# A nanobody interface with a Holliday junction resolvase

The starting design is a 123-residue nanobody (VHH) that sets all three of its CDR loops against a Holliday junction resolvase, an enzyme that cuts four-way DNA junctions. All structures and binding outcomes described here come from computation, not from measurement.

Target sequence: MNEYEFPNELEVDVERPAKEFAKKRGWFVVKLMRCDIDSMPDDLFHRRGVTMYIEFKRPGEQPSKKQRSRHRELRAHGIPVHVCDNLDTAYDLLA

Starting nanobody: QVQLQESGGGLVQAGGSLRLSCAASERISLFAFMGWFRQAPGREREFLAQIVTRSGRTYYAESVKDRTTISRDNAKNTVYLEMNNLNADDTGIYFCAAYPYDPRYNDDPVDYWGQGTQVTVSS

Residues are numbered sequentially along each chain, without an antibody numbering scheme. Every swap is in the nanobody.

CDR1 lies along the target's G78–P80 loop and the strand that follows, with nanobody L30 on the loop, F31 against target R75 and A32 on target H82. CDR2 faces the helix carrying target D92 and L93, where nanobody R57 forms a salt bridge with D92. In CDR3, P100 makes a backbone hydrogen bond with target V83, and Y101 rests on target P63 and V83. Further along, nanobody D111 pairs with a basic helical patch formed by target R68, R72 and R75.

Each variant is made from the current lead, the best design so far, and compared with it. The starting design is the first lead.

## Positions across the three CDRs

With F31T/N106S/Y112R, computed binding goes down. In the lead, nanobody F31 rests on target R75, N106 grazes target Q62 and P63, and Y112 grazes target R72 and R75. The variant has no reliable placement on the target, so its new contacts are unknown. Threonine offers less surface than phenylalanine, and an arginine at 112 brings positive charge to a basic patch. Either could be costly, but the swaps cannot be judged separately.

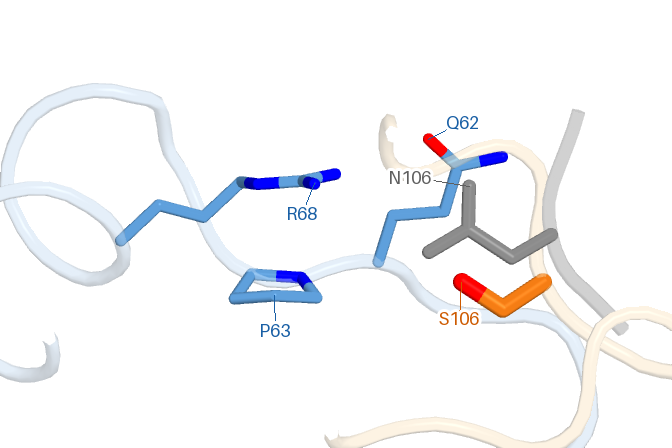
N106S near target Q62, P63 and R68, with the variant overlaid on the lead's pose and the old side chain in gray, the new one in orange and target residues in blue. Each close-up shows one of several predicted models, with close polar atoms joined by dashes; the text goes by what most predictions agree on, which may be fewer bonds.

R54D/R57K/R104Y sends computed binding down and leaves the pose uncertain. Nanobody R54 lies on target W27 and L93 and hydrogen-bonds to the L93 backbone, despite the like charge of target R47 nearby. Aspartate would remove that repulsion but also give up the long side chain. Lysine at 57 keeps the charge that pairs with target D92, though with a different geometry, while nanobody R104 has no steady contact to lose. The drop cannot be assigned to any one swap.

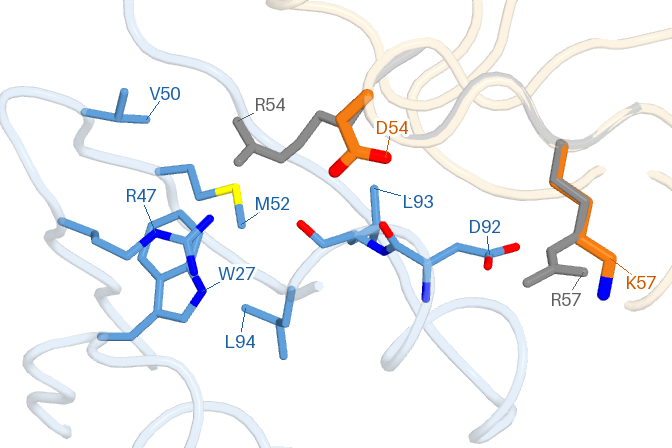
R54D and R57K, overlaid on the lead's pose, with target W27, R47, M52, D92 and L93.

Computed binding goes down with L30K/Y101F/D108E, which yields no dependable pose. Nanobody L30 covers target G78, I79 and P80, Y101 sits on target P63 and V83, and D108 makes a backbone hydrogen bond with target R68. The swaps at 101 and 108 are conservative, whereas lysine puts a charge on a largely nonpolar surface. That makes L30K a plausible cause, although this variant does not isolate it.

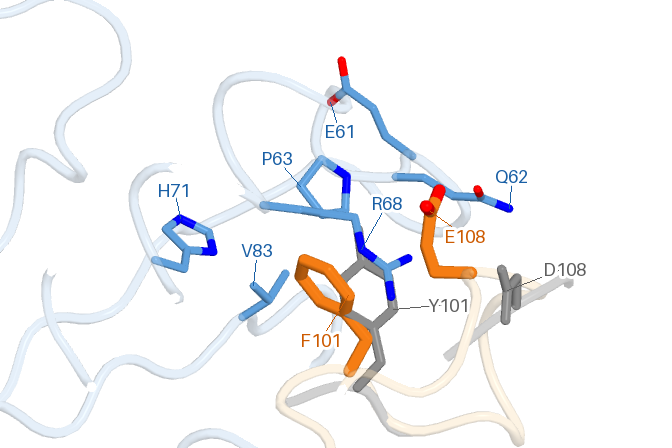
Y101F and D108E, overlaid on the lead's pose, near target Q62, P63, R68 and V83.

## Loops facing target R75, D92 and V83

For F31L alone, computed binding goes down. The phenylalanine ring in CDR1 lies against target R75, and the leucine variant does not settle into a clear pose. Aromatic rings pair well with arginine, so in this background the smaller aliphatic side chain may be a poor substitute.

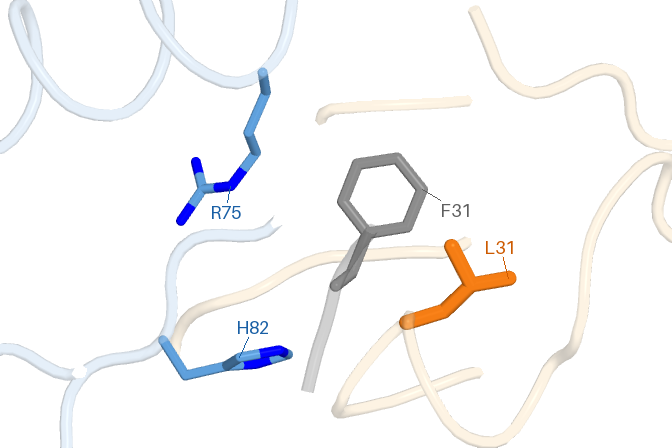
F31L beside target R75 and H82.

S55R, in CDR2, takes computed binding down. The serine only brushes target D92. An arginine could in principle pair with that carboxylate, but the variant cannot be placed with confidence. It may be too bulky here, or may concentrate too much positive charge beside nanobody R54 and R57.

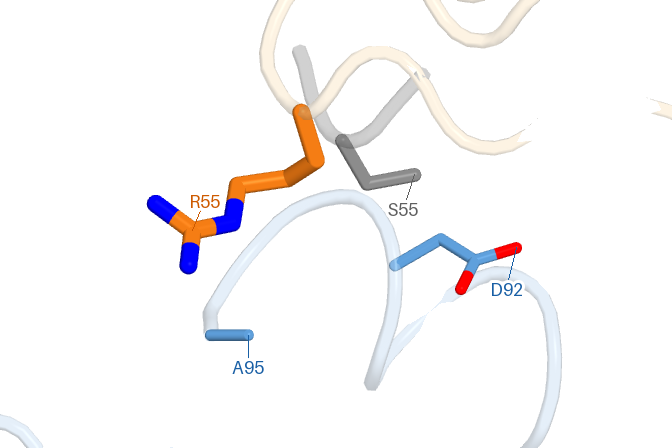
S55R beside target D92 and A95.

When P100F is introduced, computed binding goes down and the pose is unresolved. The proline sits on target V83 and is joined to it by a backbone-to-backbone hydrogen bond. Such a bond requires the chains to approach closely, and a phenyl ring probably leaves too little room.

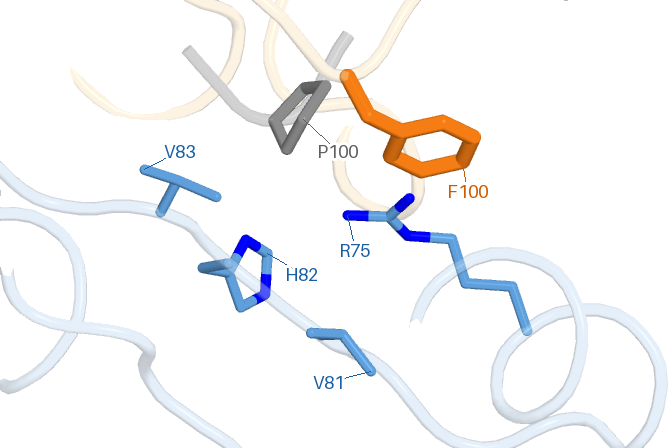
P100F with target R75, V81, H82 and V83.

With F31L/P100A/P109L, computed binding goes up sharply, and this variant becomes the current lead. Nanobody L31 rests on target R75 as the phenylalanine did. A100 keeps the backbone bond and packing with target V83 and also meets target H82. Where P109 merely grazed target R68, L109 makes a backbone hydrogen bond with it and leans on target Q62.

The changes spread beyond the swapped positions. Nanobody L30 gains a backbone-to-backbone bond with target V81, A32 reaches target L93, and Y101 hydrogen-bonds to target D85. Nanobody Y105 loses its contact with target N86, and D111 its salt bridge with target R72. Replacing prolines frees backbone amides and relaxes the loop, which may let CDR3 seat more closely. Since F31L alone lowers computed binding, the gain appears to need one or both proline swaps, but their shares are unknown.

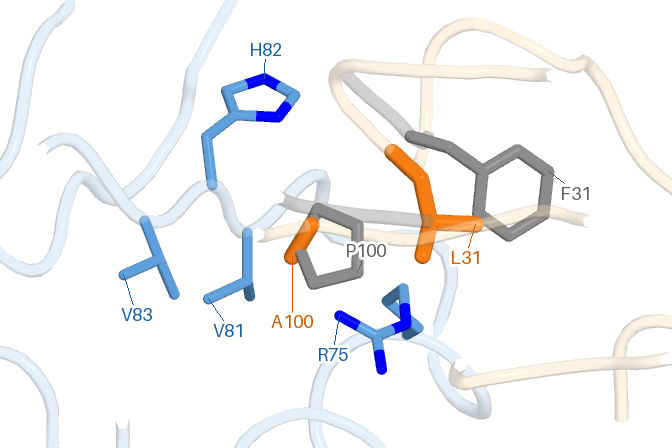
P100A and F31L with target R75, V81, H82 and V83.

## CDR margins and the helical faces

Y112F brings computed binding down steeply. In the current lead, this CDR3 tyrosine lies against target R72 and R75 and hydrogen-bonds to R75. Phenylalanine keeps the ring and lacks only the hydroxyl, yet the variant has no trustworthy pose. This suggests that the polar tip matters and that a ring alone does not satisfy the target's arginines.

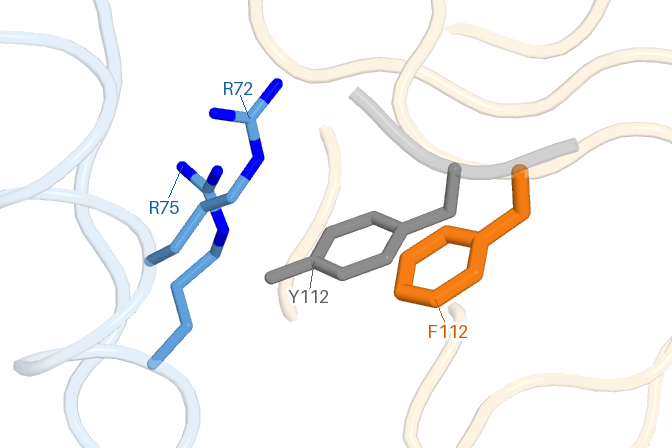
Y112F beside target R72 and R75.

Computed binding goes up with S29L, and the swap is carried forward into the lead. Serine and leucine at this CDR1 position both make only glancing contact with target P80 and H82. A salt bridge appears elsewhere, between nanobody R104 and target D85. The local contacts do not explain the gain, which may come from an effect on loop shape.

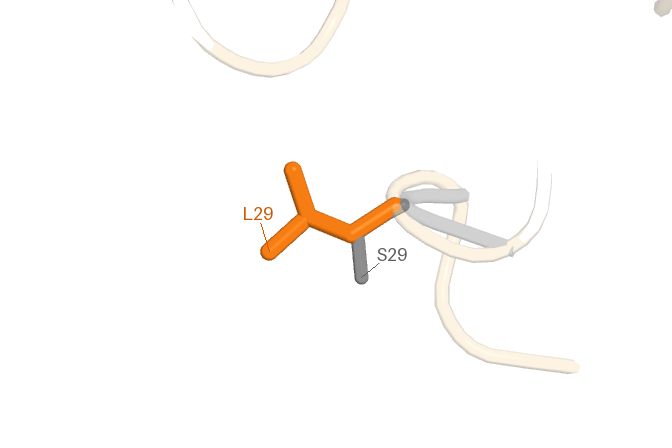
S29L, with no target residue close enough to be drawn.

After R27K, computed binding is essentially unchanged, and the lead keeps its arginine. Nanobody R27 hydrogen-bonds to the backbone of target G78, whereas the lysine finds no steady partner. The bridge from nanobody R104 to target D85 also disappears. Neither interaction seems to contribute much.

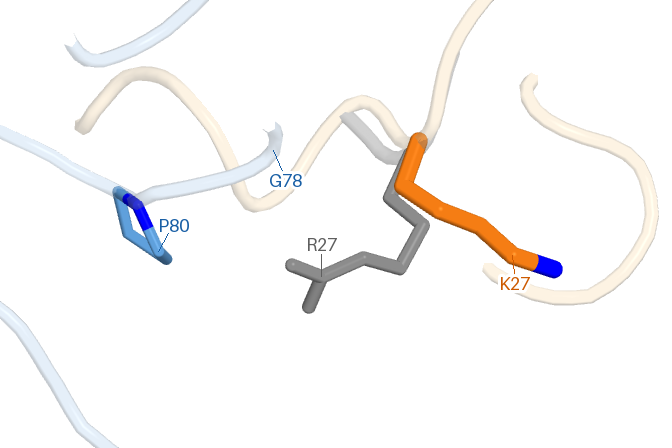
R27K near target G78 and P80.

With S55E, computed binding goes down. The serine by now sits against target D92, and the glutamate does the same, while the bridge from nanobody R104 to target D85 is lost. Neighboring carboxylates are likely to repel. Because arginine at 55 also lowers computed binding in the starting design, the broader inference is that this position suits a small, neutral side chain.

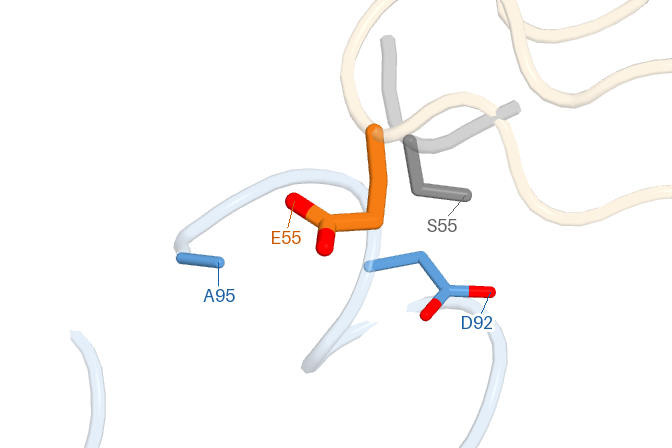
S55E beside target D92 and A95.

V52H drives computed binding down by a wide margin. In the current lead, this CDR2 valine makes only slight contact with target D92, and the histidine variant has no well-defined pose. So slight a contact does not account for the loss. The larger, polar ring may crowd the target helix or disturb CDR2 itself.

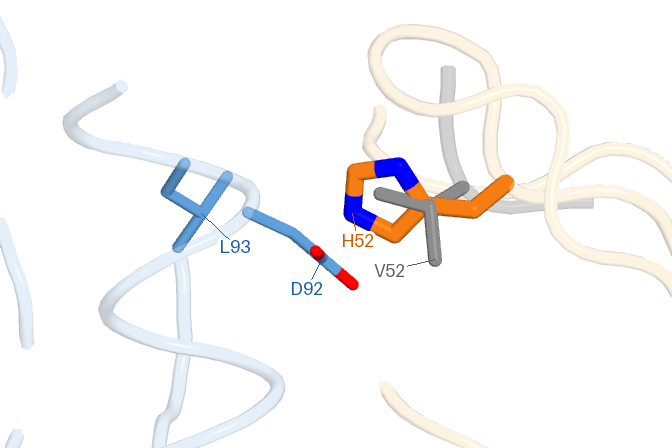
V52H near target D92 and L93.

## The target's G78–P80 loop and neighboring surfaces

Computed binding goes down with L30I. Like leucine, isoleucine covers target G78, I79 and P80 and keeps the backbone bond with target V81. It also reaches target R75, while the bridge from nanobody R104 to target D85 is absent. These contacts offer no clear explanation. Branching next to the backbone may fit less comfortably where the two main chains meet.

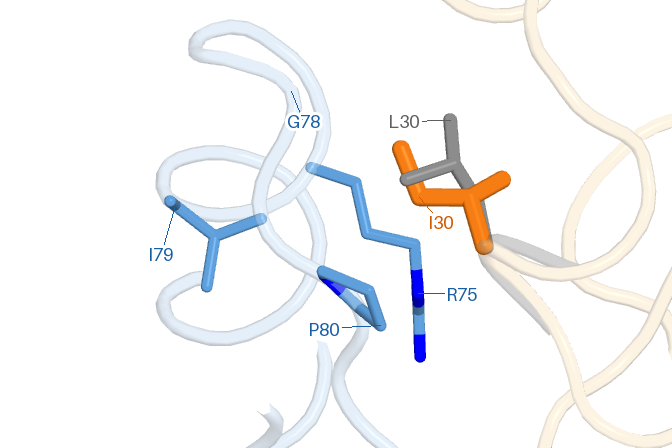
L30I with target R75, G78, I79 and P80.

For L30K on its own, computed binding goes down heavily, and no firm pose emerges. The swap replaces the leucine on the target's G78–P80 loop with a charged side chain, close to target R75. Partial burial of that charge and repulsion from the arginine are both plausible costs. Taken with L30I, the result suggests that both nonpolar character and shape matter here.

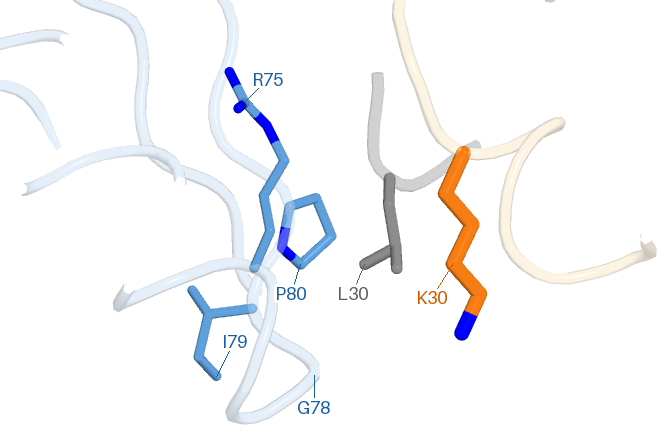
L30K with target R75, G78, I79 and P80.

With D111S, computed binding goes down a long way. In the current lead, this CDR3 aspartate forms a salt bridge with target R68 and a backbone hydrogen bond with target R72. The serine variant cannot be positioned reliably. Serine is polar but neutral, so the negative charge is probably what holds this part of the loop against the basic helix.

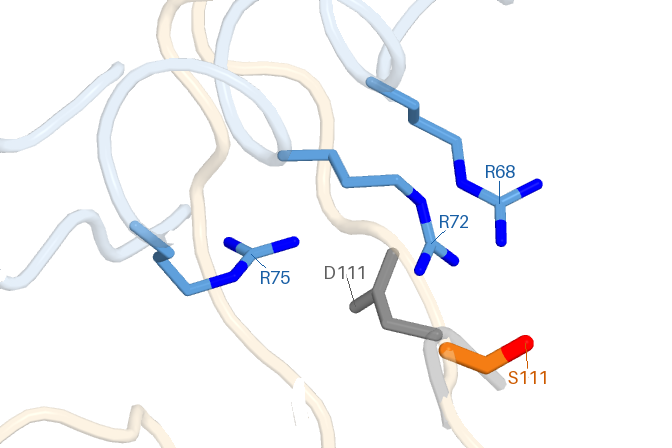
D111S, overlaid on the lead's pose, with target R68, R72 and R75.

P103S takes computed binding up, and the variant becomes the current lead. Neither proline nor serine at this CDR3 position has a steady contact with the target, so any benefit is presumably indirect, perhaps through a more accommodating backbone. The bridge from nanobody R104 to target D85 is lost here too. It thus disappears in variants whose computed binding rises, falls or holds, making it a poor guide to the outcome.

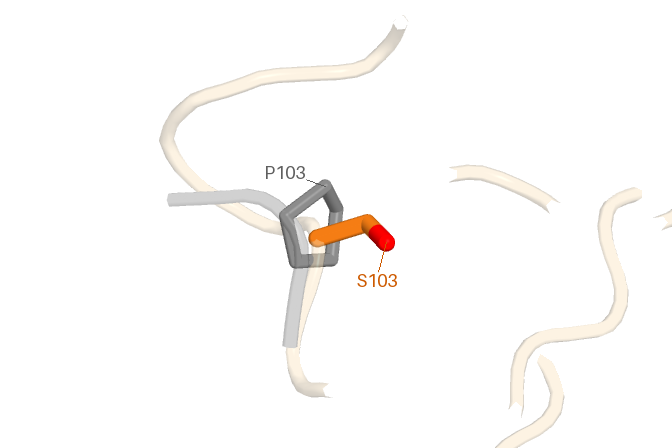
P103S, with no target residue close enough to be drawn.

With R54I, computed binding stays about level, and the swap is not carried forward. Nanobody R54 spans target W27, M52 and L93 and hydrogen-bonds to the L93 backbone, but lies near the like-charged target R47. Isoleucine keeps only the packing on L93. The lost contacts and the relieved repulsion may roughly cancel.

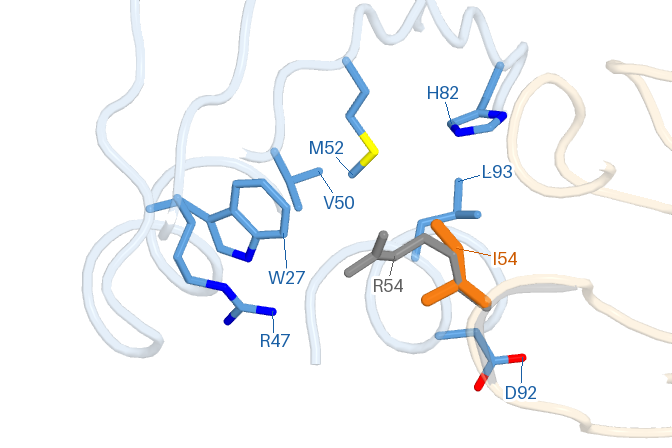
R54I with target W27, R47, M52, D92 and L93.

## The resulting interface

The best design overall carries S29L/F31L/P100A/P103S/P109L. Its computed binding is far above that of the starting design, and its interface is predicted with confidence.

Final nanobody: QVQLQESGGGLVQAGGSLRLSCAASERILLLAFMGWFRQAPGREREFLAQIVTRSGRTYYAESVKDRTTISRDNAKNTVYLEMNNLNADDTGIYFCAAYAYDSRYNDDLVDYWGQGTQVTVSS

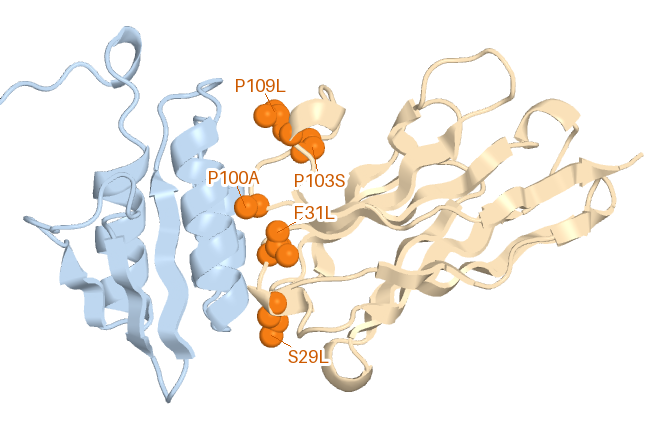
The final complex, with the target in pale blue, the nanobody in pale orange and side chains that differ from the start as orange spheres.

## What the target asks of a binder

The predictions favor close backbone pairing with the target's V81–V83 strand, made through nanobody positions 30, 32 and 100. Leucine at 30 suits the adjoining G78–P80 loop better than isoleucine and much better than lysine. Position 100 appears to need a small side chain, and the best design has alanine there, with Y101 next to it reaching target P63, V83 and D85.

At the target's R68, R72 and R75, the predictions favor an acidic residue at nanobody 111 and a tyrosine, with its hydroxyl, at 112. Backbone hydrogen bonds from nanobody 108–110 to target R68 complete this patch. Near target D92, the favored design keeps a compact valine at 52, a small neutral serine at 55 and the salt-bridging R57. Nanobody positions 27 and 54 tolerate lysine and isoleucine, respectively.

The predictions also favor leucine at 29 and serine at 103, although neither makes substantial contact with the target. Leucines at 31 and 109 and alanine at 100 are supported only as a set. The changes to avoid are added bulk at 52 or 100, long charged side chains at 30 or 55, and removal of the charge at 111 or the hydroxyl at 112.